# Interface mutations in a helical minibinder against a DUF7344 domain protein

The target is a DUF7344 domain-containing protein from Halalkalicoccus, and the binder is a 71-residue minibinder. Structures and binding outcomes alike are computed, and none is measured.

Target sequence: MSIQTTPAEDVPTETVAEQPSISKDDLFHLLQNARRRAVLRYFAAHPGKEEFNMRAVAEAIAAWENETTVEQLSSDQRQRVYIALYQSHLPKLDDYGVIEYNQPRGLIVPTALTALFEPYLDEEFDAVPIDQRIAIPEDRSSLGSAVRSLLNR

Starting binder sequence: SPSPEEEMIEIMNKQLDKIGEEFGKEPYEEMKEVIDEILEKPKNQEDIWDAYEEIFDLIELYKEALKKEKQ

## The site

The target surface is mostly helical. One stretch, from Asp76 to Lys92, mixes polar residues with Ile83 and Ala84. A second region, from Ile130 to Leu150, offers nonpolar side chains. Between them lie basic residues, notably Arg35, Arg36, Arg80 and Arg133.

In the starting model, binder helix 1 lays Met8 and Ile11 along the first stretch, where Lys14 pairs with target Asp76. Binder helix 4 supplies most of the rest: Trp49 against Ile83, Glu53 among Asn33, Arg35 and His89, Phe56 on Arg80, and Leu61 on Ile130. Each mutant below is compared with the reference, the best design up to that point.

## Glu53 to Asp

As long as Glu53 to Asp is included, the binder is predicted to outbind the reference, here the starting design. Glu53 hydrogen-bonds to target Asn33 and His89, forms a salt bridge with Arg35 and packs against His89. Asp53 keeps the polar contacts and packs on Arg35 instead. Elsewhere, binder Asp50 gains contacts with Asn33 and Arg36, and Asp57 gains a salt bridge with Arg35. The shorter acid retains the negative charge that suits this basic patch, which may explain the gain. This mutant becomes the reference.

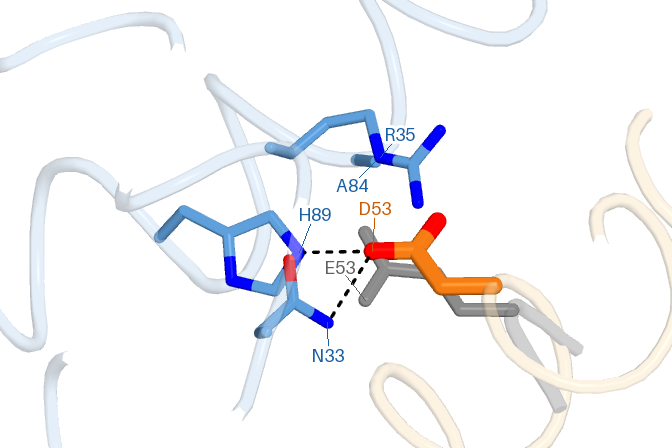
Close-up of Glu53 to Asp, with the old side chain in gray, the new one in orange and target residues Asn33, Arg35, Ala84 and His89 in blue. Dashes in these pictures mark polar contacts in a single prediction; the description keeps to bonds found in a majority of the models.

## Pro4 to Met, Met31 to Leu, Asp57 to Ser

Summary for Pro4 to Met, Met31 to Leu and Asp57 to Ser: a large predicted setback. On helix 1, Pro4 touches only target Gln87, whereas Met4 also reaches Tyr82, Ile83 and Tyr86. Residue 31 has no steady target contact in either form. Ser57 loses the salt bridge that Asp57 makes with Arg35. That lost charge pairing is a plausible cost, but the three mutations are not separated. The reference stands.

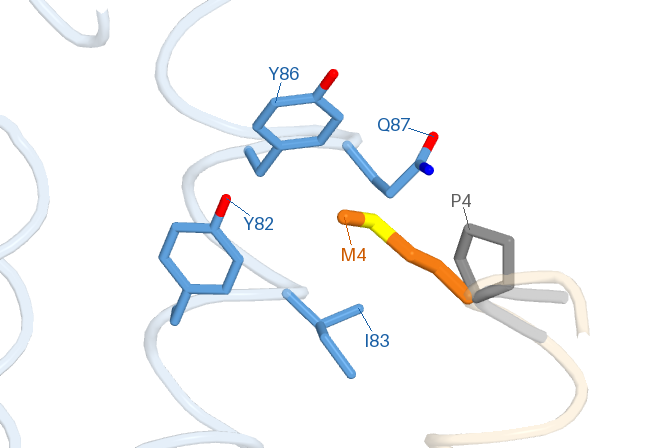
Close-up of Pro4 to Met, with target residues Tyr82, Ile83, Tyr86 and Gln87.

## Tyr52 to Trp

With Tyr52 to Trp, the predicted hold of the binder on the target loosens severely. Position 52, on helix 4, has no steady target contact before or after the mutation, although the modelled pose shifts. The contacts therefore do not explain the result. The reference is unchanged.

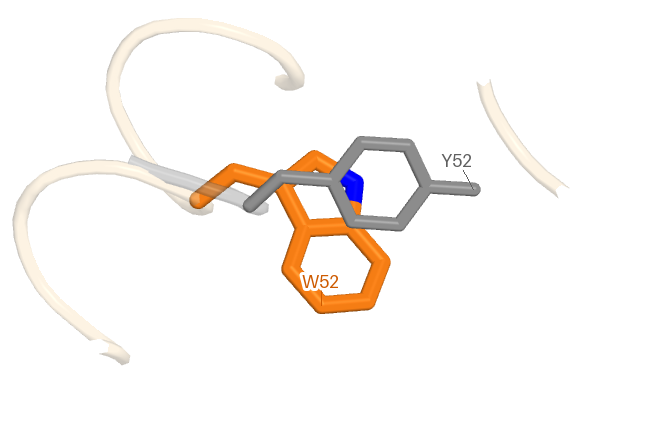
Close-up of Tyr52 to Trp, where no target residue is close enough to be drawn.

## Phe56 to Met

If Phe56 to Met is introduced into the binder, binding to the target is predicted to weaken greatly. Phe56 sits on helix 4 and packs against target Arg80. With Met56, the prediction no longer settles on a trustworthy placement, so no new contacts can be read. The size and shape of the Phe ring may matter here. The mutation is not kept.

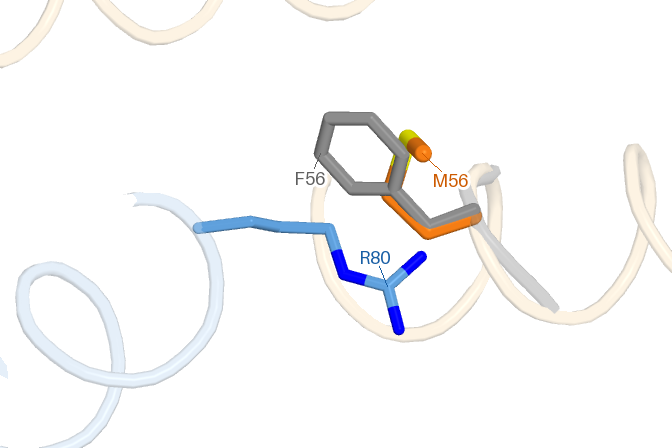
Close-up of Phe56 to Met, laid onto the earlier design's pose, with target residue Arg80.

## Met8 to Gln, Asp50 to Met, Lys68 to Trp

I'd call the combination of Met8 to Gln, Asp50 to Met and Lys68 to Trp a clear loser for predicted binding. In the reference, Met8 packs on target Arg80, Ile83 and Ala84, while Asp50 hydrogen-bonds to Asn33 and pairs with Arg36. Lys68 has no steady contact. The mutant has no reliable modelled pose. It puts a polar group in a partly nonpolar contact and removes a charge facing an arginine; either could contribute. The reference remains in place.

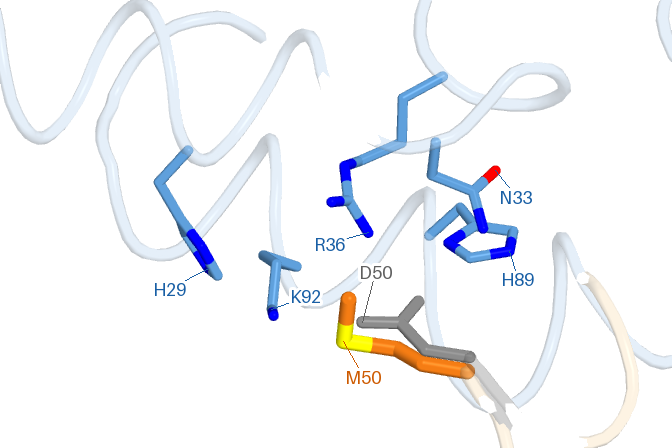
Close-up of Asp50 to Met, laid onto the earlier design's pose, with target residues His29, Asn33, Arg36, His89 and Lys92.

## Met8 to Ala, Asp53 to Glu, Phe56 to Leu

For the binder carrying Met8 to Ala, Asp53 to Glu and Phe56 to Leu, the association with the target is predicted to be strongly disfavored relative to the reference. Met8 and Phe56 both pack on target Arg80, and Asp53 holds Asn33, Arg35 and His89. None of the replacements can be placed with confidence. Two of them shrink side chains at the interface, which may cost packing, but their shares cannot be divided. The reference does not change.

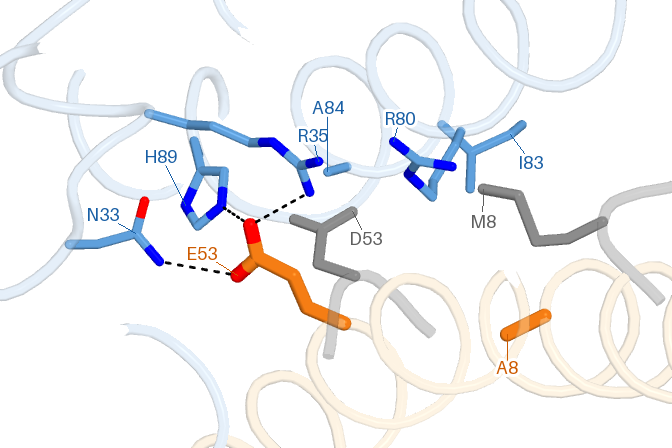
Close-up of Asp53 to Glu and Met8 to Ala, with target residues Asn33, Arg35, Arg80, Ile83, Ala84 and His89.

## Glu7 to Asp, Ile11 to Thr, Met31 to Phe

As long as Glu7 to Asp, Ile11 to Thr and Met31 to Phe are included together, the binder is predicted to underperform the reference by a wide margin. Glu7 hydrogen-bonds to target Gln79 and packs on Ile83; Ile11 packs on Asp76, Gln79 and Arg80; Met31 makes no steady contact. The model of the mutant is too uncertain to show what replaces them. Thr is smaller and more polar than Ile, a possible loss at position 11. None of the three is carried forward.

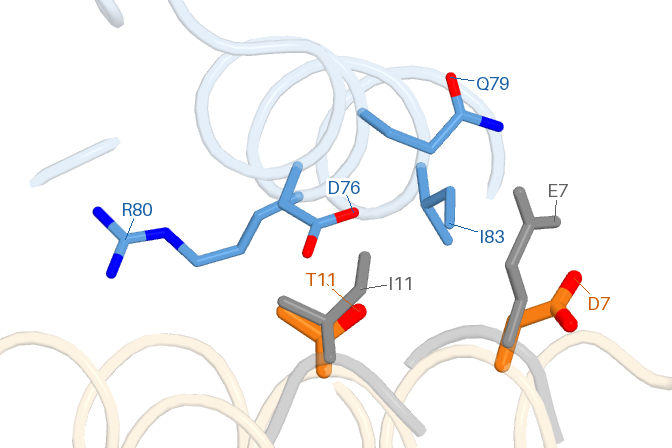
Close-up of Ile11 to Thr and Glu7 to Asp, laid onto the earlier design's pose, with target residues Asp76, Gln79, Arg80 and Ile83.

## Glu37 to Leu

Summary for Glu37 to Leu: a neutral change, as predicted. Glu37, on helix 2, has no steady target contact. Leu37 packs on target Arg148, and the pose shifts. The added contact appears to bring no net benefit. The reference keeps Glu37.

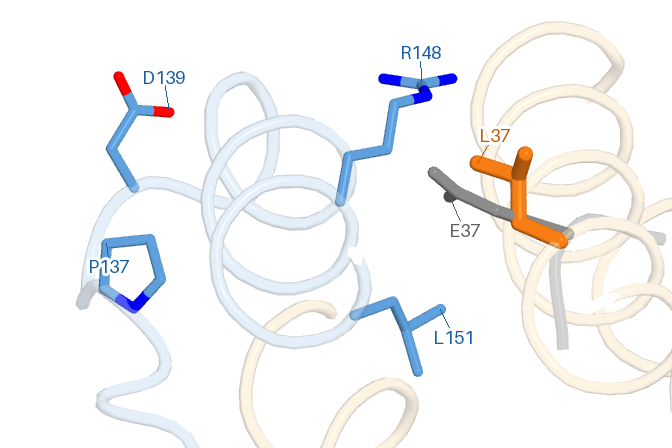
Close-up of Glu37 to Leu, with target residues Pro137, Asp139, Arg148 and Leu151.

## Pro4 to Ile, Met31 to His, Leu58 to Trp

With Pro4 to Ile, Met31 to His and Leu58 to Trp, the predicted hold of the binder on the target loosens severely. Only Pro4 has a steady target contact in the reference, on Gln87. The mutant yields no dependable pose, and the old contacts offer little explanation for so large a loss. The reference stays as it is.

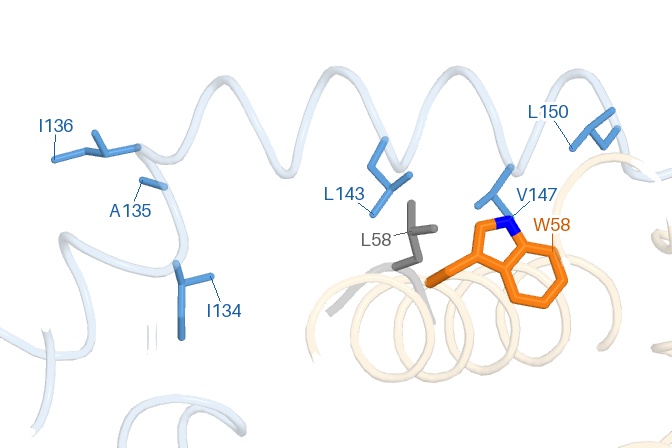
Close-up of Leu58 to Trp, with target residues Ile134, Ala135, Ile136, Leu143, Val147 and Leu150.

## Glu46 to Gln, Glu54 to Leu, Ala65 to Leu

If Glu46 to Gln, Glu54 to Leu and Ala65 to Leu are introduced into the binder, binding to the target is predicted to weaken greatly. Glu46 only grazes target Ser88 and Lys92, and the other two positions have no steady contact. The modelled complex is unreliable once they change. Two negative charges disappear near a basic surface, which may hurt, but the mutations are not isolated. All three are dropped.

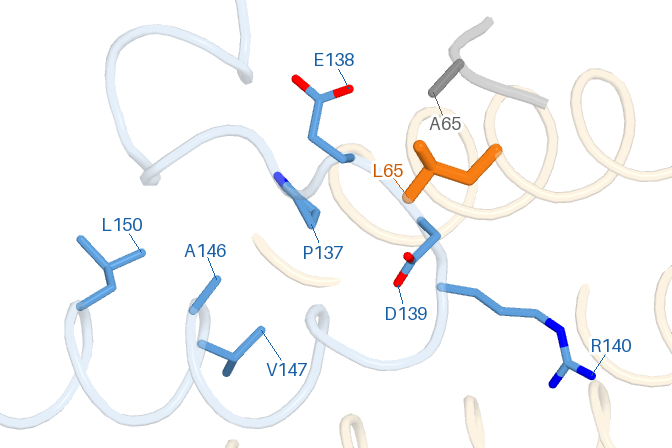
Close-up of Ala65 to Leu, with target residues Pro137, Glu138, Asp139, Arg140, Ala146, Val147 and Leu150.

## Leu61 to Ile

I'd call Leu61 to Ile neutral for predicted binding. Leu61, on helix 4, packs on target Ile130; Ile61 packs on Leu150 instead. One nonpolar contact replaces another, consistent with a similar outcome. The reference retains Leu61.

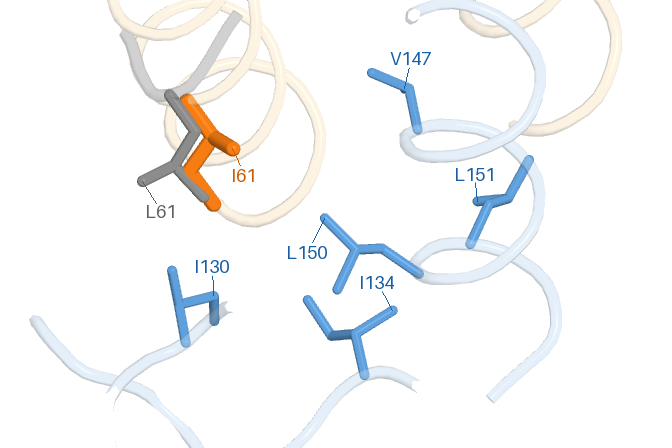
Close-up of Leu61 to Ile, with target residues Ile130, Ile134, Val147, Leu150 and Leu151.

## Glu30 to Thr, Leu58 to His, Lys68 to Gly

For the binder carrying Glu30 to Thr, Leu58 to His and Lys68 to Gly, the association with the target is predicted to be strongly disfavored relative to the reference. Glu30 loses a marginal contact with target Leu143, His58 gains packing on Val147, and position 68 stays without steady contact. The pose shifts, and binder Leu61 leaves Ile130. That lost nonpolar contact may contribute, though no single mutation can be blamed. The reference holds.

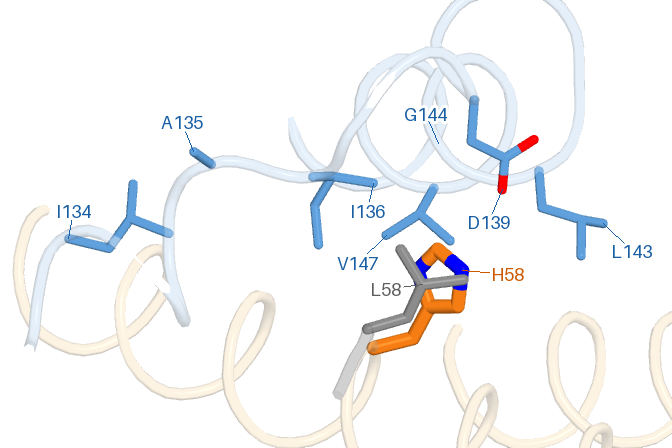
Close-up of Leu58 to His, with target residues Ile134, Ala135, Ile136, Asp139, Leu143, Gly144 and Val147.

## Phe56 to Trp

As long as Phe56 to Trp is included, the binder is predicted to underperform the reference by a wide margin. Phe56 packs on target Arg80, and the larger Trp56 leaves no credible pose. Since Trp is also aromatic, aromaticity alone does not seem sufficient; the size of Phe may be what fits. Phe56 stays in the reference.

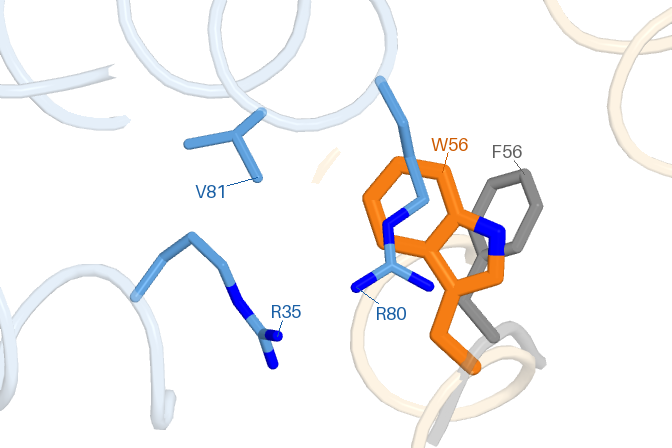
Close-up of Phe56 to Trp, laid onto the earlier design's pose, with target residues Arg35, Arg80 and Val81.

## Ile11 to Val, Glu30 to Asp, Leu66 to Phe

Summary for Ile11 to Val, Glu30 to Asp and Leu66 to Phe: a large predicted setback. Ile11 packs on target Asp76, Gln79 and Arg80, Glu30 lightly meets Leu143, and Leu66 has no steady contact. No firm pose emerges for the mutant. Val is slightly smaller than Ile, but that modest change need not account for the loss. The reference is retained.

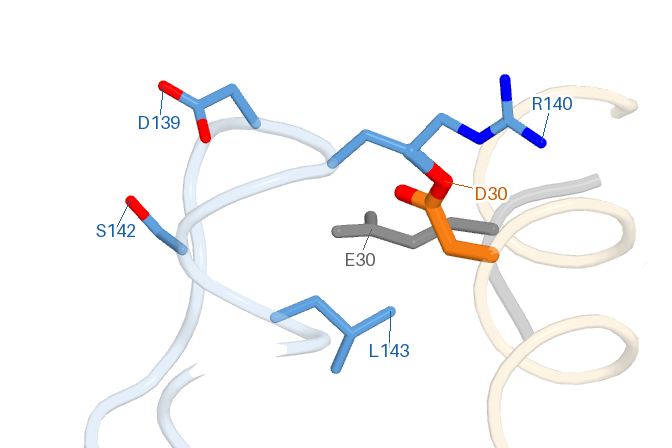
Close-up of Glu30 to Asp, with target residues Asp139, Arg140, Ser142 and Leu143.

## Asp53 to Gly, Leu61 to Ile, Lys68 to Tyr

With Asp53 to Gly, Leu61 to Ile and Lys68 to Tyr, the predicted hold of the binder on the target loosens severely. Gly53 has no side chain to replace Asp53's bonds with target Asn33, Arg35 and His89, a likely contributor. Leu61 to Ile is neutral alone, while Lys68 lacks a steady contact. The mutant's placement is unresolved, and the reference is kept.

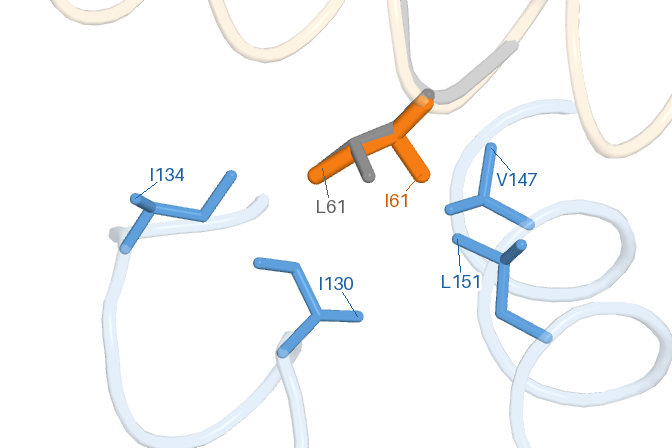
Close-up of Leu61 to Ile, laid onto the earlier design's pose, with target residues Ile130, Ile134, Val147 and Leu151.

## Glu7 to Ala

If Glu7 to Ala is introduced into the binder, binding to the target is predicted to stay about the same. Glu7 hydrogen-bonds to target Gln79 and packs on Ile83; Ala7 makes only faint contact with both. The hydrogen bond therefore seems dispensable. The reference keeps Glu7.

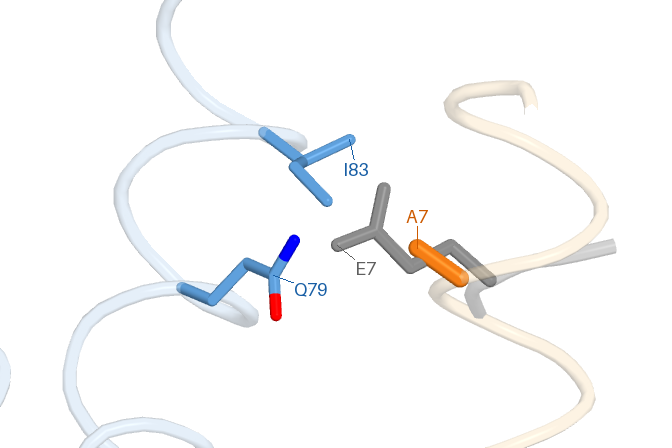
Close-up of Glu7 to Ala, with target residues Gln79 and Ile83.

## Asp53 to His

I'd call Asp53 to His a clear loser for predicted binding. Asp53 bonds with target Asn33, Arg35 and His89, whereas His53 comes without a convincing pose. His cannot supply the negative charge that pairs with Arg35, a likely reason for the loss. As a lone mutation, this one isolates the position. Asp53 remains.

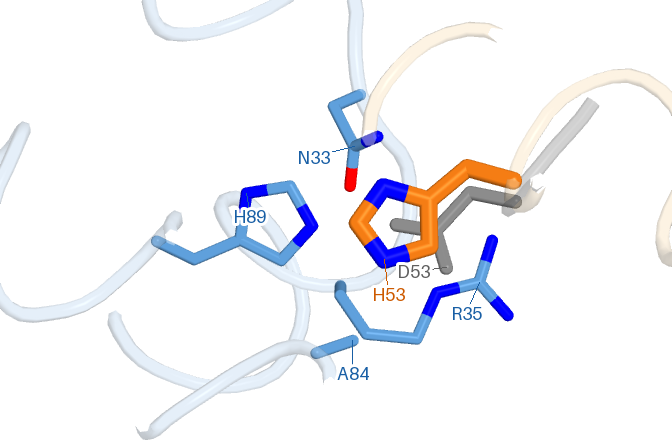
Close-up of Asp53 to His, laid onto the earlier design's pose, with target residues Asn33, Arg35, Ala84 and His89.

## Glu7 to Leu, Trp49 to Phe, Ala65 to Ile

For the binder carrying Glu7 to Leu, Trp49 to Phe and Ala65 to Ile, the association with the target is predicted to be favored over the reference. Leu7 gives up the Gln79 hydrogen bond but stays on target Ile83. Phe49 keeps Ile83 and Gln87 without Ser88. Ile65 gains packing on Ala146, Val147 and Leu150, a nonpolar match that may help. The pose also shifts: binder Asp47 pairs with Lys92 and Asp53 with Arg80, while Asp50 loses Asn33 and Leu61 loses Ile130. The gain belongs to the set, which becomes the new reference.

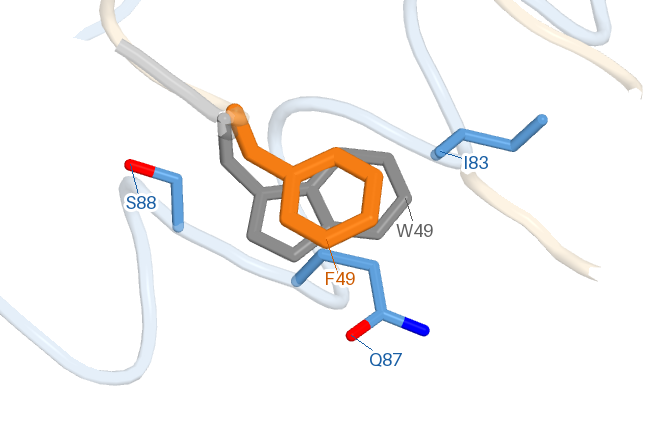
Close-up of Trp49 to Phe, with target residues Ile83, Gln87 and Ser88.

## Leu7 to Tyr, Ala51 to Met, Asp53 to Thr

As long as Leu7 to Tyr, Ala51 to Met and Asp53 to Thr are included together, the binder is predicted to underperform the reference by a wide margin. Leu7 packs on target Ile83, and Ala51 just meets Ile134. Asp53 pairs with Arg35 and Arg80 and also bonds with Asn33 and His89. The mutant cannot be positioned reliably. Uncharged Thr53 cannot form those salt bridges, a probable but not isolated cost. The reference stands.

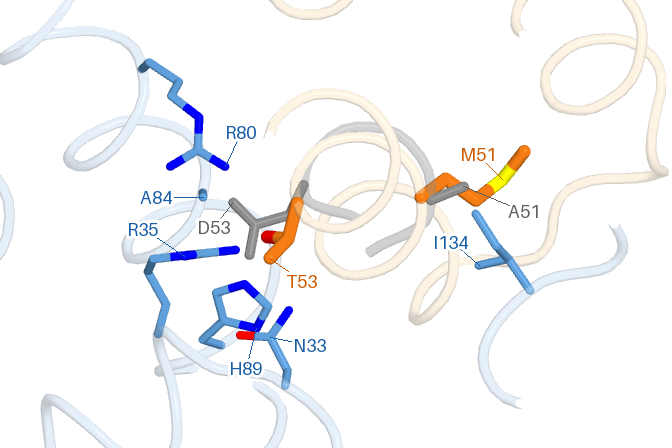
Close-up of Asp53 to Thr and Ala51 to Met, laid onto the earlier design's pose, with target residues Asn33, Arg35, Arg80, Ala84, His89 and Ile134.

## The overall best design

The best design combines Glu53 to Asp with Glu7 to Leu, Trp49 to Phe and Ala65 to Ile. It is predicted to bind far better than the starting design, with a confident modelled interface.

Final binder sequence: SPSPEELMIEIMNKQLDKIGEEFGKEPYEEMKEVIDEILEKPKNQEDIFDAYDEIFDLIELYKEILKKEKQ

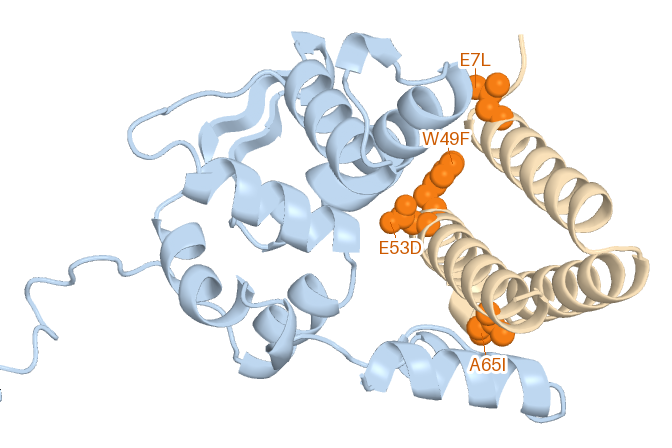
The whole final complex, with the target in pale blue, the binder in pale orange and the side chains that differ from the start as orange spheres.

## What this target wants from a binder

The predictions favor an acid at binder position 53, facing target Arg35 and Arg80. Asp outranks Glu there, and His fails on its own; Gly and Thr fail only in combinations. Acids at 47, 50, 54 and 57 also meet basic target residues in the final model, so removing them looks risky, though no trial tests one alone.

Position 56 favors Phe against Arg80: Met and Trp each fail alone. On helix 1, Met8 and Ile11 are best left as nonpolar contacts, although their replacements are tested only in groups. Position 7 is more tolerant, since Ala is neutral and Leu belongs to a favorable set. Phe49 suits Ile83 and Gln87 within that same set.

Towards the end of helix 4, nonpolar side chains suit target Val147 and Leu150. Leu and Ile perform alike at 61, and Ile65 appears in the best design, while Leu65 is seen only in a failing group. Tyr52 is best left alone even though it lacks a steady target contact. The predictions thus advise against uncharged replacements at 53, resizing Phe56, and assuming that an added contact, as at Leu37, means stronger binding.